Q: A phenylalanine sits between two histidine-bearing stretches of loop and the end of the chain in this target, a NUDIX family hydrolase from Listeria grayi. What can be said about a minibinder for that site, given these sequences?

Target: MNTKKTKDDLAVSLTGGRLNIRVAAIIRRGDAVLVSKWGEDISLIGGRVVFGEDTEAAVIREVFEETGLRAHTAHFRAVVENFYTYEAKRCHEYLFIYEMAVDDDNIESTAIDFDKQELFWLEKEKWELLQPSVIRVILQTKHKGIMHFIN

Starting binder: MEELFEEKKEEMAELFYLLAKEGAFTEHNADIVLEGISEELLENGFSIDSVVKVILEAGELFIPVIAKNEESKEKLKELFEEMAEEFREEYLKQ

This is the structural model for those sequences.
């Protein structure tokens, strides 16, 4: 079994800061979406793209690695250009967001105790808690066109 | 049918507000929101003219919330009029 430890993430240190290429998955169950909570941050399931891997493959892999869910479809929904500061370094991030249908949505919310990561279904009434906040627009839009955001 | 009209008008305005709040109210993103809501209205039996009205009235809800001055208010009004006209023209060509 290959692990992500043996692969090069697309995270590059540059003179002006850091470049990251990441993916995220929208996985729905009724009026809820699957999220990961890390500390106080609530976000979609996702991770960094590995060198040589396209973004569709990356999001399928990240979902399986983090949740055990196997996706049978992945539809590209948006790209987000994120500009932020982390640990005193400027970060420039490209985030590719896919809407995915999975074979089995019987995931129980789990706390990964004291590692502060937990997976759970976030109800529509609480979607304002999601980061980045533009994801709420994507979740609420019925048309499947590919949105573009610059944060 | 009048309830759905008001609901979708408010939904469109809210989505445009969310886009603007995130600095993402662009013609591209706005068109996606507009197309999604317009398709739903058409599927529920609304006429082209009714959808045009929803677009314009969503603008009337959205613009006062976001416009910083009279200049931006006028530019936003022109944008909504343009989006409504483009919608009408797109469906007349089909």
């Amino acid at each position: 079994m290959n692990t992500k430890k043996t692969k090069d993430d697309l995270a590059v240190s540059l003179t002006g800061g850091r470049l990251n290429i990441r993916v995220a998955a929208i996985i729905r169950r009724g009026d809820a979406v699957l999220v990961s909570k890390w500390g106080e941050d609530i976000s979609l399931i996702g991770g960094r793209v590995v060198f040589g891997e396209d973004t569709e493959a990356a999001v399928i892999r990240e979902v399986f690695e983090e949740t055990g869910l196997r996706a049978h479809t992945a539809h590209f929904r948006a790209v987000v250009e994120n500009f932020y500061t982390y640990e005193a370094k400027r970060c420039h991030e490209y985030l590719f967001i896919y809407e995915m249908a999975v074979d089995d949505d019987n995931i129980e919310s789990t706390a990964i105790d004291f590692d502060k990561q937990e997976l759970f279904w976030l109800e529509k009434e609480k979607w304002e808690l999601l980061q980045p906040s533009v994801i709420r627009v994507i979740l609420q839009t019925k048309h499947k066109g590919i949105m573009h955001f610059i944060n | 049918m009048e309830e759905l009209f008001e609901e979708k008008k408010e939904e469109m305005a809210e989505l445009f507000y969310l886009l603007a709040k995130e600095g993402a109210f662009t013609e591209h993103n706005a068109d996606i929101v507009l197309e999604g809501i317009s398709e739903e209205l058409l599927e529920n039996g609304f006429s082209i003219d009714s959808v045009v009205k929803v677009i314009l009235e969503a603008g009337e809800l959205f613009i006062p919330v976001i416009a910083k001055n009279e200049e931006s208010k006028e530019k936003l009004k022109e944008l909504f009029e343009e989006m409504a006209e483009e919608f009408r023209e797109e469906y007349l060509k089909q």

A: Every structure and binding effect here is a computational prediction, with no experimental measurement behind it. Residues numbered above 100 are the target's, and the others are the binder's. Each round is compared with the reference, the best design so far.

Q: What comes of Glu22→Arg, Glu35→Arg and Glu40→Asn? Glu22 hydrogen-bonds to Ser133, Glu35 to His143, and Glu40 forms a salt bridge with Lys142.

A: The modelled interaction gets far weaker, with no reliable binding arrangement. Trading three acids for a more positive surface probably suits this lysine- and arginine-bearing site poorly.

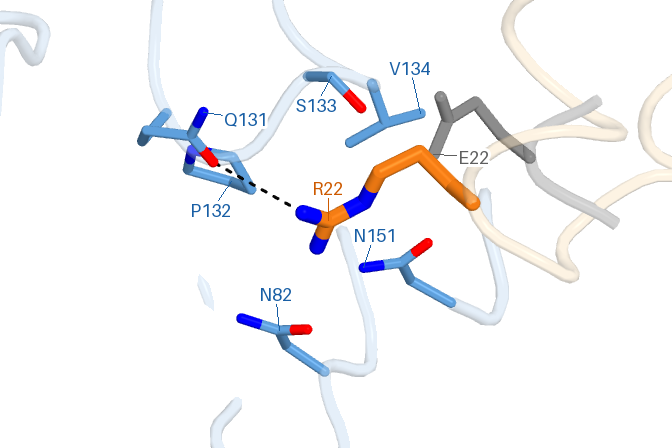
Glu22→Arg near Ser133 and Val134, with the old side chain gray, the new one orange and target residues blue. Only one of the repeated predictions is pictured each time, with dashes for its possible hydrogen bonds; a bond that most other predictions lack is treated as absent in the text.

Q: And Lys21→Ser, His28→Asn and Asn29→Ala? Lys21 has no steady partner, while His28 and Asn29, in helix 2, hydrogen-bond to the backbones of Ile146 and His148.

A: This ranks worse, and its placement is uncertain. Alanine's side chain cannot hydrogen-bond, so a hold on the target's strand may be lost.

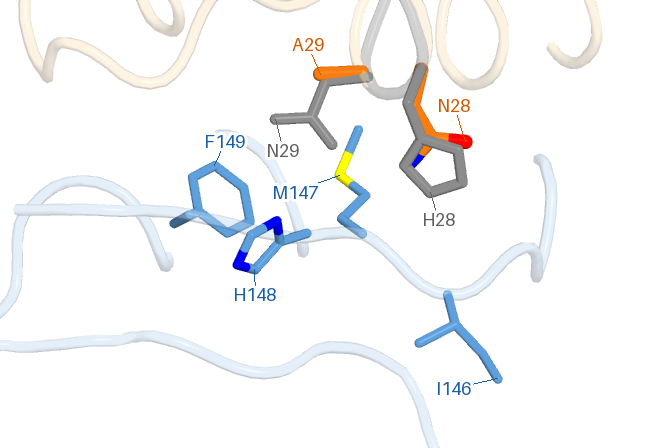
Asn29→Ala and His28→Asn beside Ile146, Met147 and His148, overlaid on the earlier pose.

Q: What about Glu22→Lys with Ala24→Ser, in the loop resting on Phe149?

A: The pair is predicted to weaken binding. Ser24 keeps Phe149 and adds a hydrogen bond to the Ile150 backbone, but Lys22 touches only Val134. Losing the Ser133 bond may outweigh the gain.

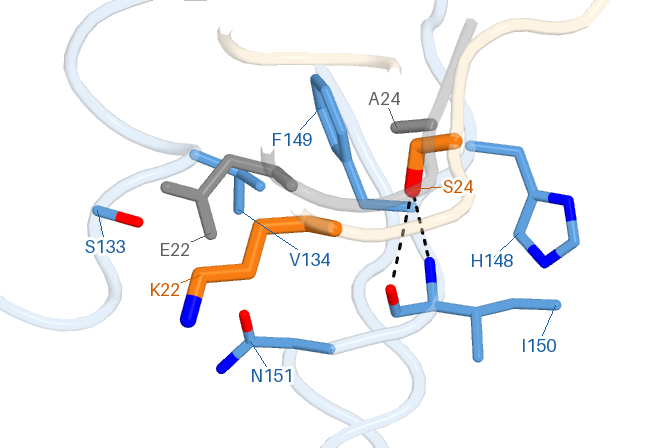
Glu22→Lys and Ala24→Ser near Ser133, Val134, Phe149 and Ile150.

Q: How do Leu15→Ile, Leu18→Tyr and Glu35→Met fare? Both helix 1 leucines touch Val137, with Leu15 also on Gln140 and Leu18 on Arg136.

A: The ranking is essentially unchanged, so the reference stays. Ile15 keeps Gln140, Tyr18 meets Arg136 and Gln140, and Met35 lies against His143 without a hydrogen bond. These positions seem to allow some variety.

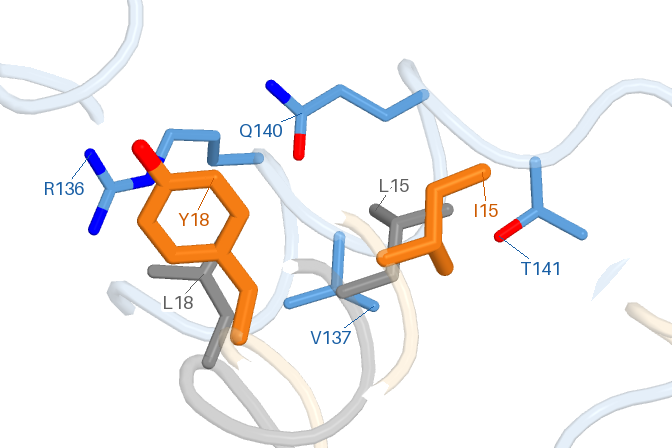
Leu18→Tyr and Leu15→Ile facing Arg136, Val137 and Gln140.

Q: Suppose Glu11, which grazes Gln140, changes too: Glu11→Arg, Leu15→Phe and Glu22→Pro?

A: That ranks far worse, and no dependable pose emerges. Proline may disrupt helix 1, though the bulkier phenylalanine or added positive charge could contribute.

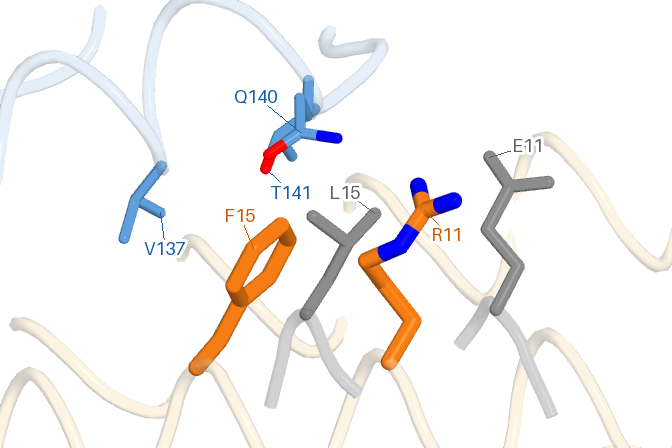
Leu15→Phe and Glu11→Arg near Val137, Gln140 and Thr141.

Q: What happens with Glu22→Ile and Asn29→Gln, at the contacts with Ser133 and with Met147 and His148?

A: The modelled interaction gets weaker. Ile22 touches Ser133 and Val134 without hydrogen bonding, and Gln29 reaches Phe149 and the Ile150 backbone. The binder shifts, bringing Glu11 to Lys142 and His143, but perhaps pays more by losing His28's backbone bond and Ala24's contact with Phe149.

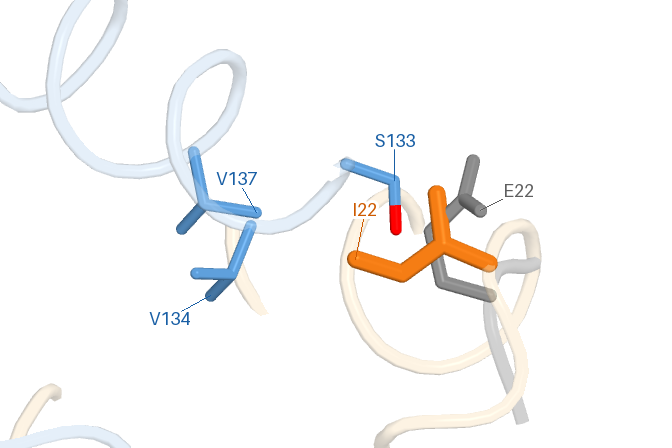
Glu22→Ile beside Ser133 and Val134, with the old binder overlaid on the new pose.

Q: And Leu19→Trp, Asn29→Tyr and Glu35→Asn? Leu19 lies across Val137 and Phe149.

A: They are predicted to weaken binding. In a shifted pose, Tyr29 touches Val137, Met147 and Phe149 and hydrogen-bonds to Thr141. However, Leu18 and Trp19 leave Val137, and Asn35 has no steady partner. The large rings may displace useful contacts.

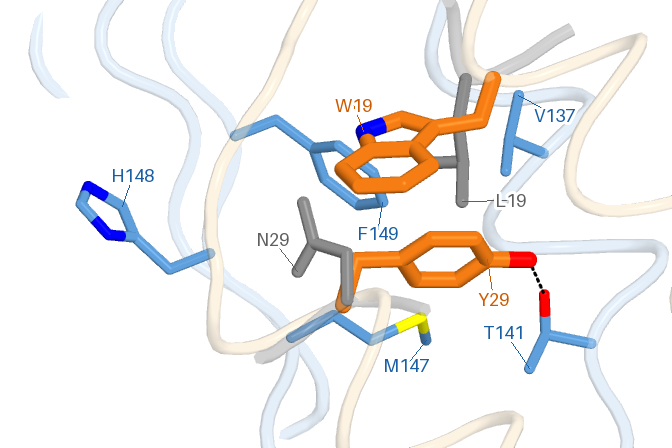
Asn29→Tyr and Leu19→Trp among Val137, Thr141, Met147 and Phe149.

Q: What of Leu18→Met, Ala24→Leu and Ser38→Ala? Leu18 touches Arg136 and Val137, Ala24 touches Phe149, and Ser38 has no steady contact.

A: This ranks better and becomes the reference. Met18 meets Arg136 and Gln140, Leu24 reaches Val134 and Asn151, and Ala38 stays clear. The binder shifts, and His28 hydrogen-bonds to both the backbone and side chain of His148. Those gains plausibly outweigh losing Glu22's Ser133 bond and Leu19's Phe149 contact, though no substitution can be credited alone.

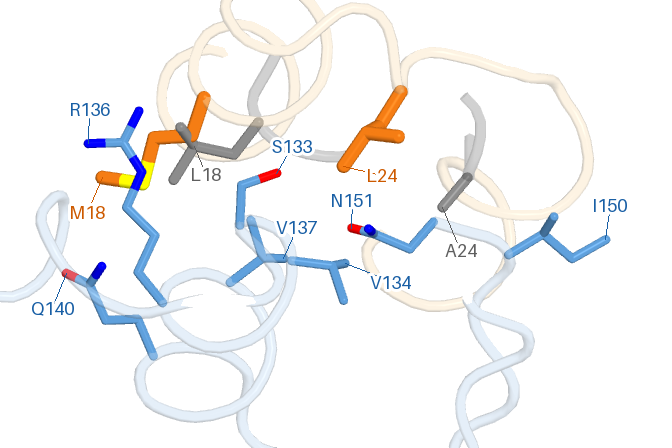
Leu18→Met and Ala24→Leu near Val134, Arg136, Gln140 and Asn151.

Q: How do His28→Asn and Asn29→Ala do here, where His28 holds His148, and Asn29 touches Phe149 and bonds to the Ile150 backbone?

A: The modelled interaction gets much weaker, without a trustworthy pose. As in round two, this suggests that one or both residues anchor the binder to the strand.

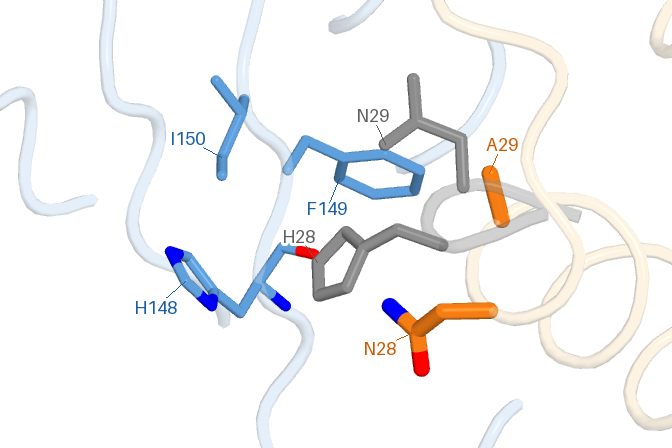
His28→Asn and Asn29→Ala beside His148, Phe149 and Ile150.

Q: And Leu19→Val with Glu35→Leu, replacing the contact with Val137 and the hydrogen bond to His143?

A: The design ranks far worse and cannot be placed reliably. Valine is shorter and less suited to a helix, while leucine cannot bond to His143; either could matter.

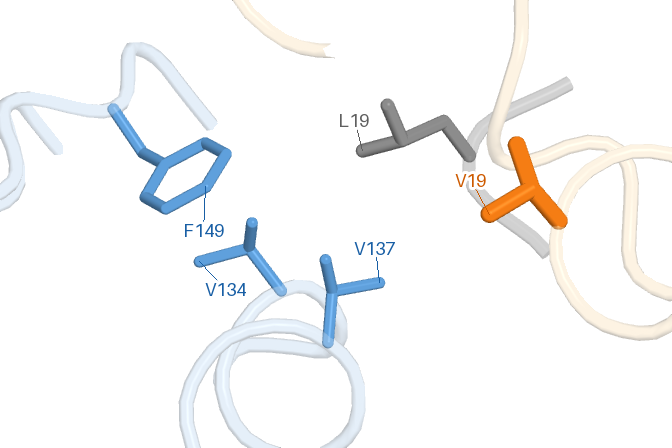
Leu19→Val near Val137 and Phe149, overlaid on the earlier pose.

Q: What follows from Glu11→Thr, Glu35→Tyr and Glu39→Gln? These glutamates brush Gln140, bond to His143 and bond to the Lys144 backbone, respectively.

A: They are predicted to weaken binding greatly, leaving the pose unresolved. Removing three negative charges may reduce attraction to the target's basic loop.

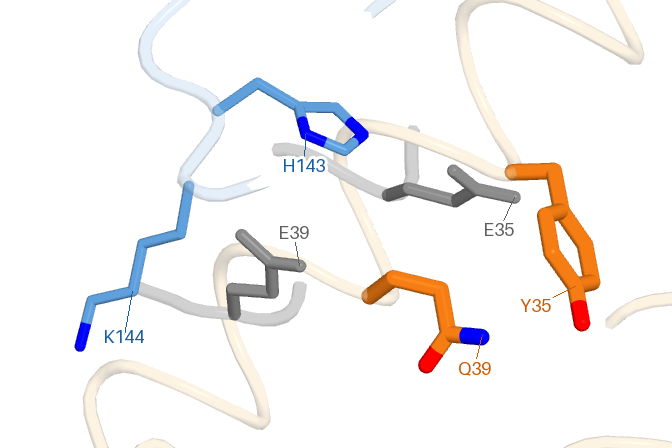
Glu39→Gln and Glu35→Tyr near His143 and Lys144, overlaid on the earlier pose.

Q: How about Leu24→Phe, Ile32→Asn and Glu39→Met? Leu24 touches Val134 and Asn151, and Ile32 lies on Met147 and Phe149.

A: This ranks far worse, with no credible arrangement. Phenylalanine might crowd the loop contact, and methionine cannot make Glu39's hydrogen bond, but the three effects cannot be separated.

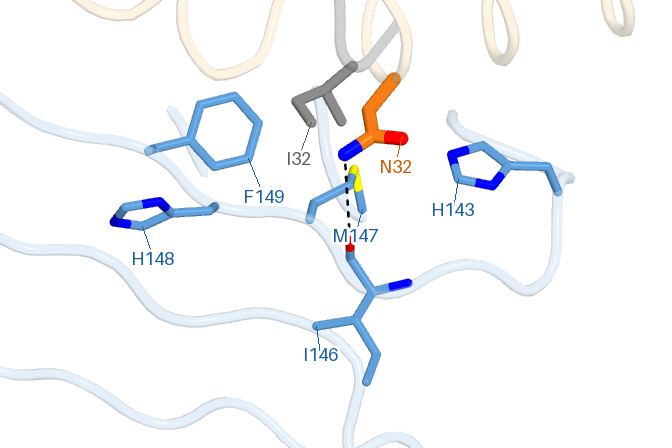
Ile32→Asn beside Met147, His148 and Phe149.

Q: And Glu22→Asp with Phe80→Ile? Glu22 now just touches Ser133, and Phe80, in helix 4, is off the interface.

A: The modelled interaction gets stronger, making this the reference. Asp22 hydrogen-bonds to Ser133 and forms a salt bridge with Arg136, and Leu15 and Met18 gain Val137, although Glu39 loses its backbone bond. The shorter acid may position its charge better; any effect of Ile80 would be indirect.

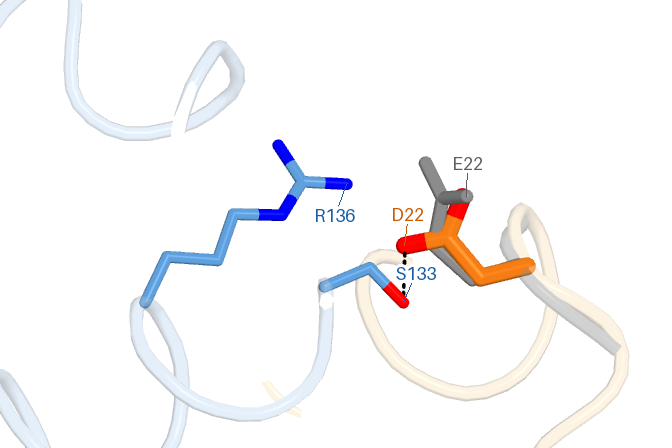
Glu22→Asp beside Ser133 and Arg136.

Q: What do Asp22→Ile and Leu24→Ala do to those polar links and the contact with Val134 and Asn151?

A: Together they rank worse. Ile22 only rests against Ser133 and Val134, Ala24 scarcely reaches Asn151, and Lys21 loses a salt bridge to Glu128. Leu19 regains Phe149, apparently too little to compensate.

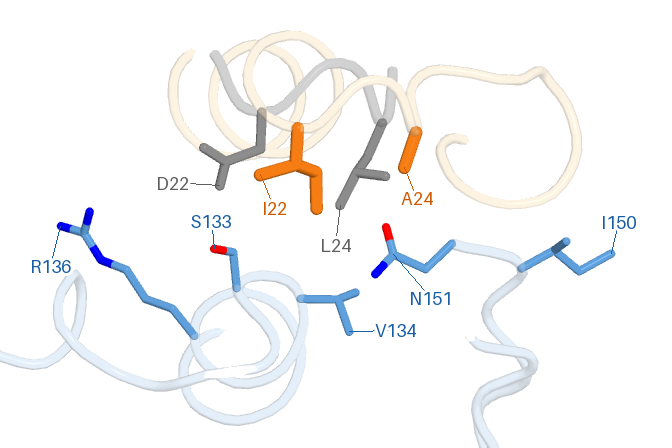
Asp22→Ile and Leu24→Ala near Ser133, Val134, Arg136 and Asn151.

Q: And Lys21→Arg, His28→Phe and Ile32→Leu? Lys21 pairs with Glu128 near Arg136, His28 bonds to His148, and Ile32 covers Met147 and Phe149.

A: The modelled interaction gets far weaker, and the pose is uncertain. Phenylalanine lacks histidine's hydrogen-bonding nitrogens, a likely but unisolated cause.

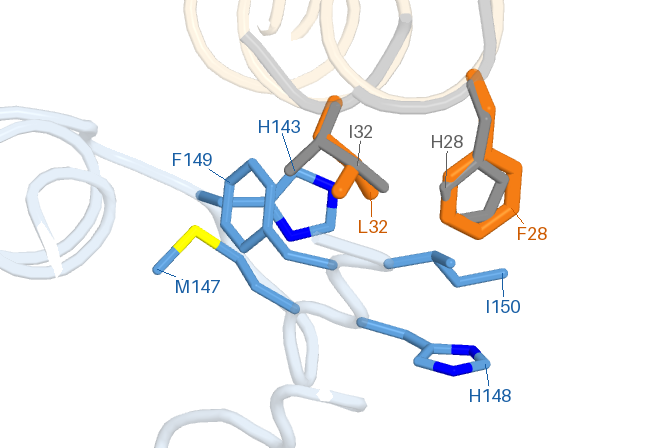
Ile32→Leu and His28→Phe along Met147, His148, Phe149 and Ile150.

Q: What about Met18→Glu and Glu35→Leu? Met18 spans Arg136, Val137 and Gln140, and Glu35 still bonds to His143.

A: This ranks far worse, with no settled placement. A charge against Val137 may be costly. Leucine at 35 also appeared in round ten, but methionine there was tolerated in round four, so losing the bond need not explain it.

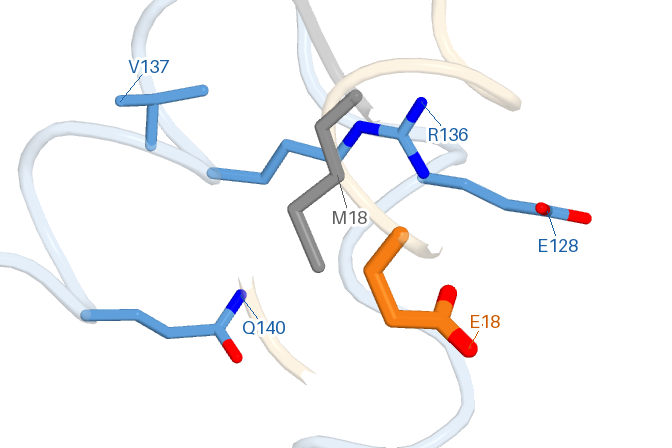
Met18→Glu near Arg136, Val137 and Gln140, overlaid on the earlier pose.

Q: How do Asp22→Glu, Ile32→Asn and Leu76→His fare? Asp22 holds Ser133 and Arg136, Ile32 touches Met147 and Phe149, and Leu76 has no steady target contact.

A: They are predicted to strengthen binding and are carried forward. Asn32 keeps both contacts and adds a hydrogen bond to the His148 backbone, Leu19 regains Phe149, and Glu39 leans on Lys144. These gains may outweigh the lost salt bridges at 21 and 22; Glu22 merely touches Ser133, and His76 stays away. Asn32 was also in round twelve, so that result may reflect its companions or context.

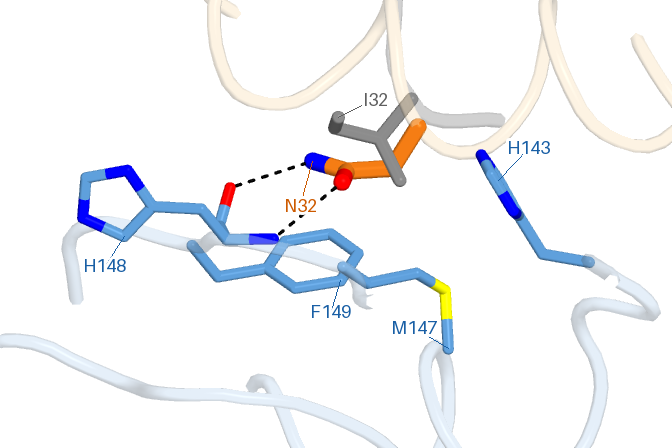
Ile32→Asn beside His143, Met147, His148 and Phe149.

Q: Which design is best overall?

A: That one, which ranks far better than the start and has a confidently predicted interface: MEELFEEKKEEMAELFYMLAKEGLFTEHNADNVLEGIAEELLENGFSIDSVVKVILEAGELFIPVIAKNEESKEKHKELIEEMAEEFREEYLKQ

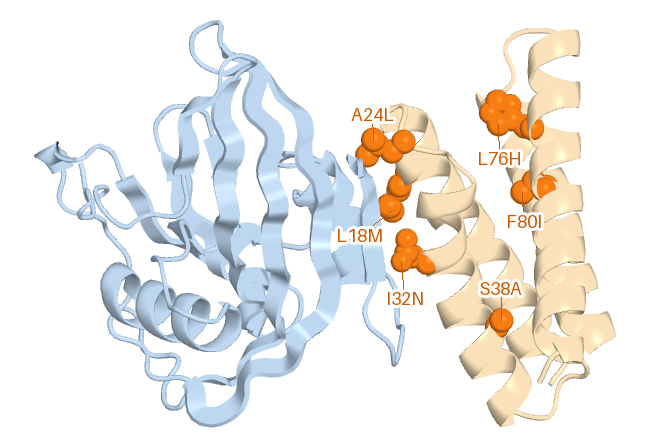
The whole final complex, with the target pale blue, the binder pale orange and side chains that differ from the start as orange spheres.

Q: What does this target want from a binder?

A: The predictions favor nonpolar side chains of moderate size, Leu15, Met18, Leu19 and Leu24, over the patch formed by Val134, Val137 and Phe149. Along the strand from Met147 to Ile150, they favor hydrogen-bonding residues that reach the backbone: His28, Asn29 and Asn32. Acids suit the edges, with Glu or Asp at 22 by Ser133, and Glu35, Glu39 and Glu43 by His143 and Lys144.

They disfavor stripping those acids, removing the hydrogen-bonding groups at 28 or 29, and placing proline at 22 or a charge at 18. Since the substitutions always came in groups, these preferences are inferences from combinations.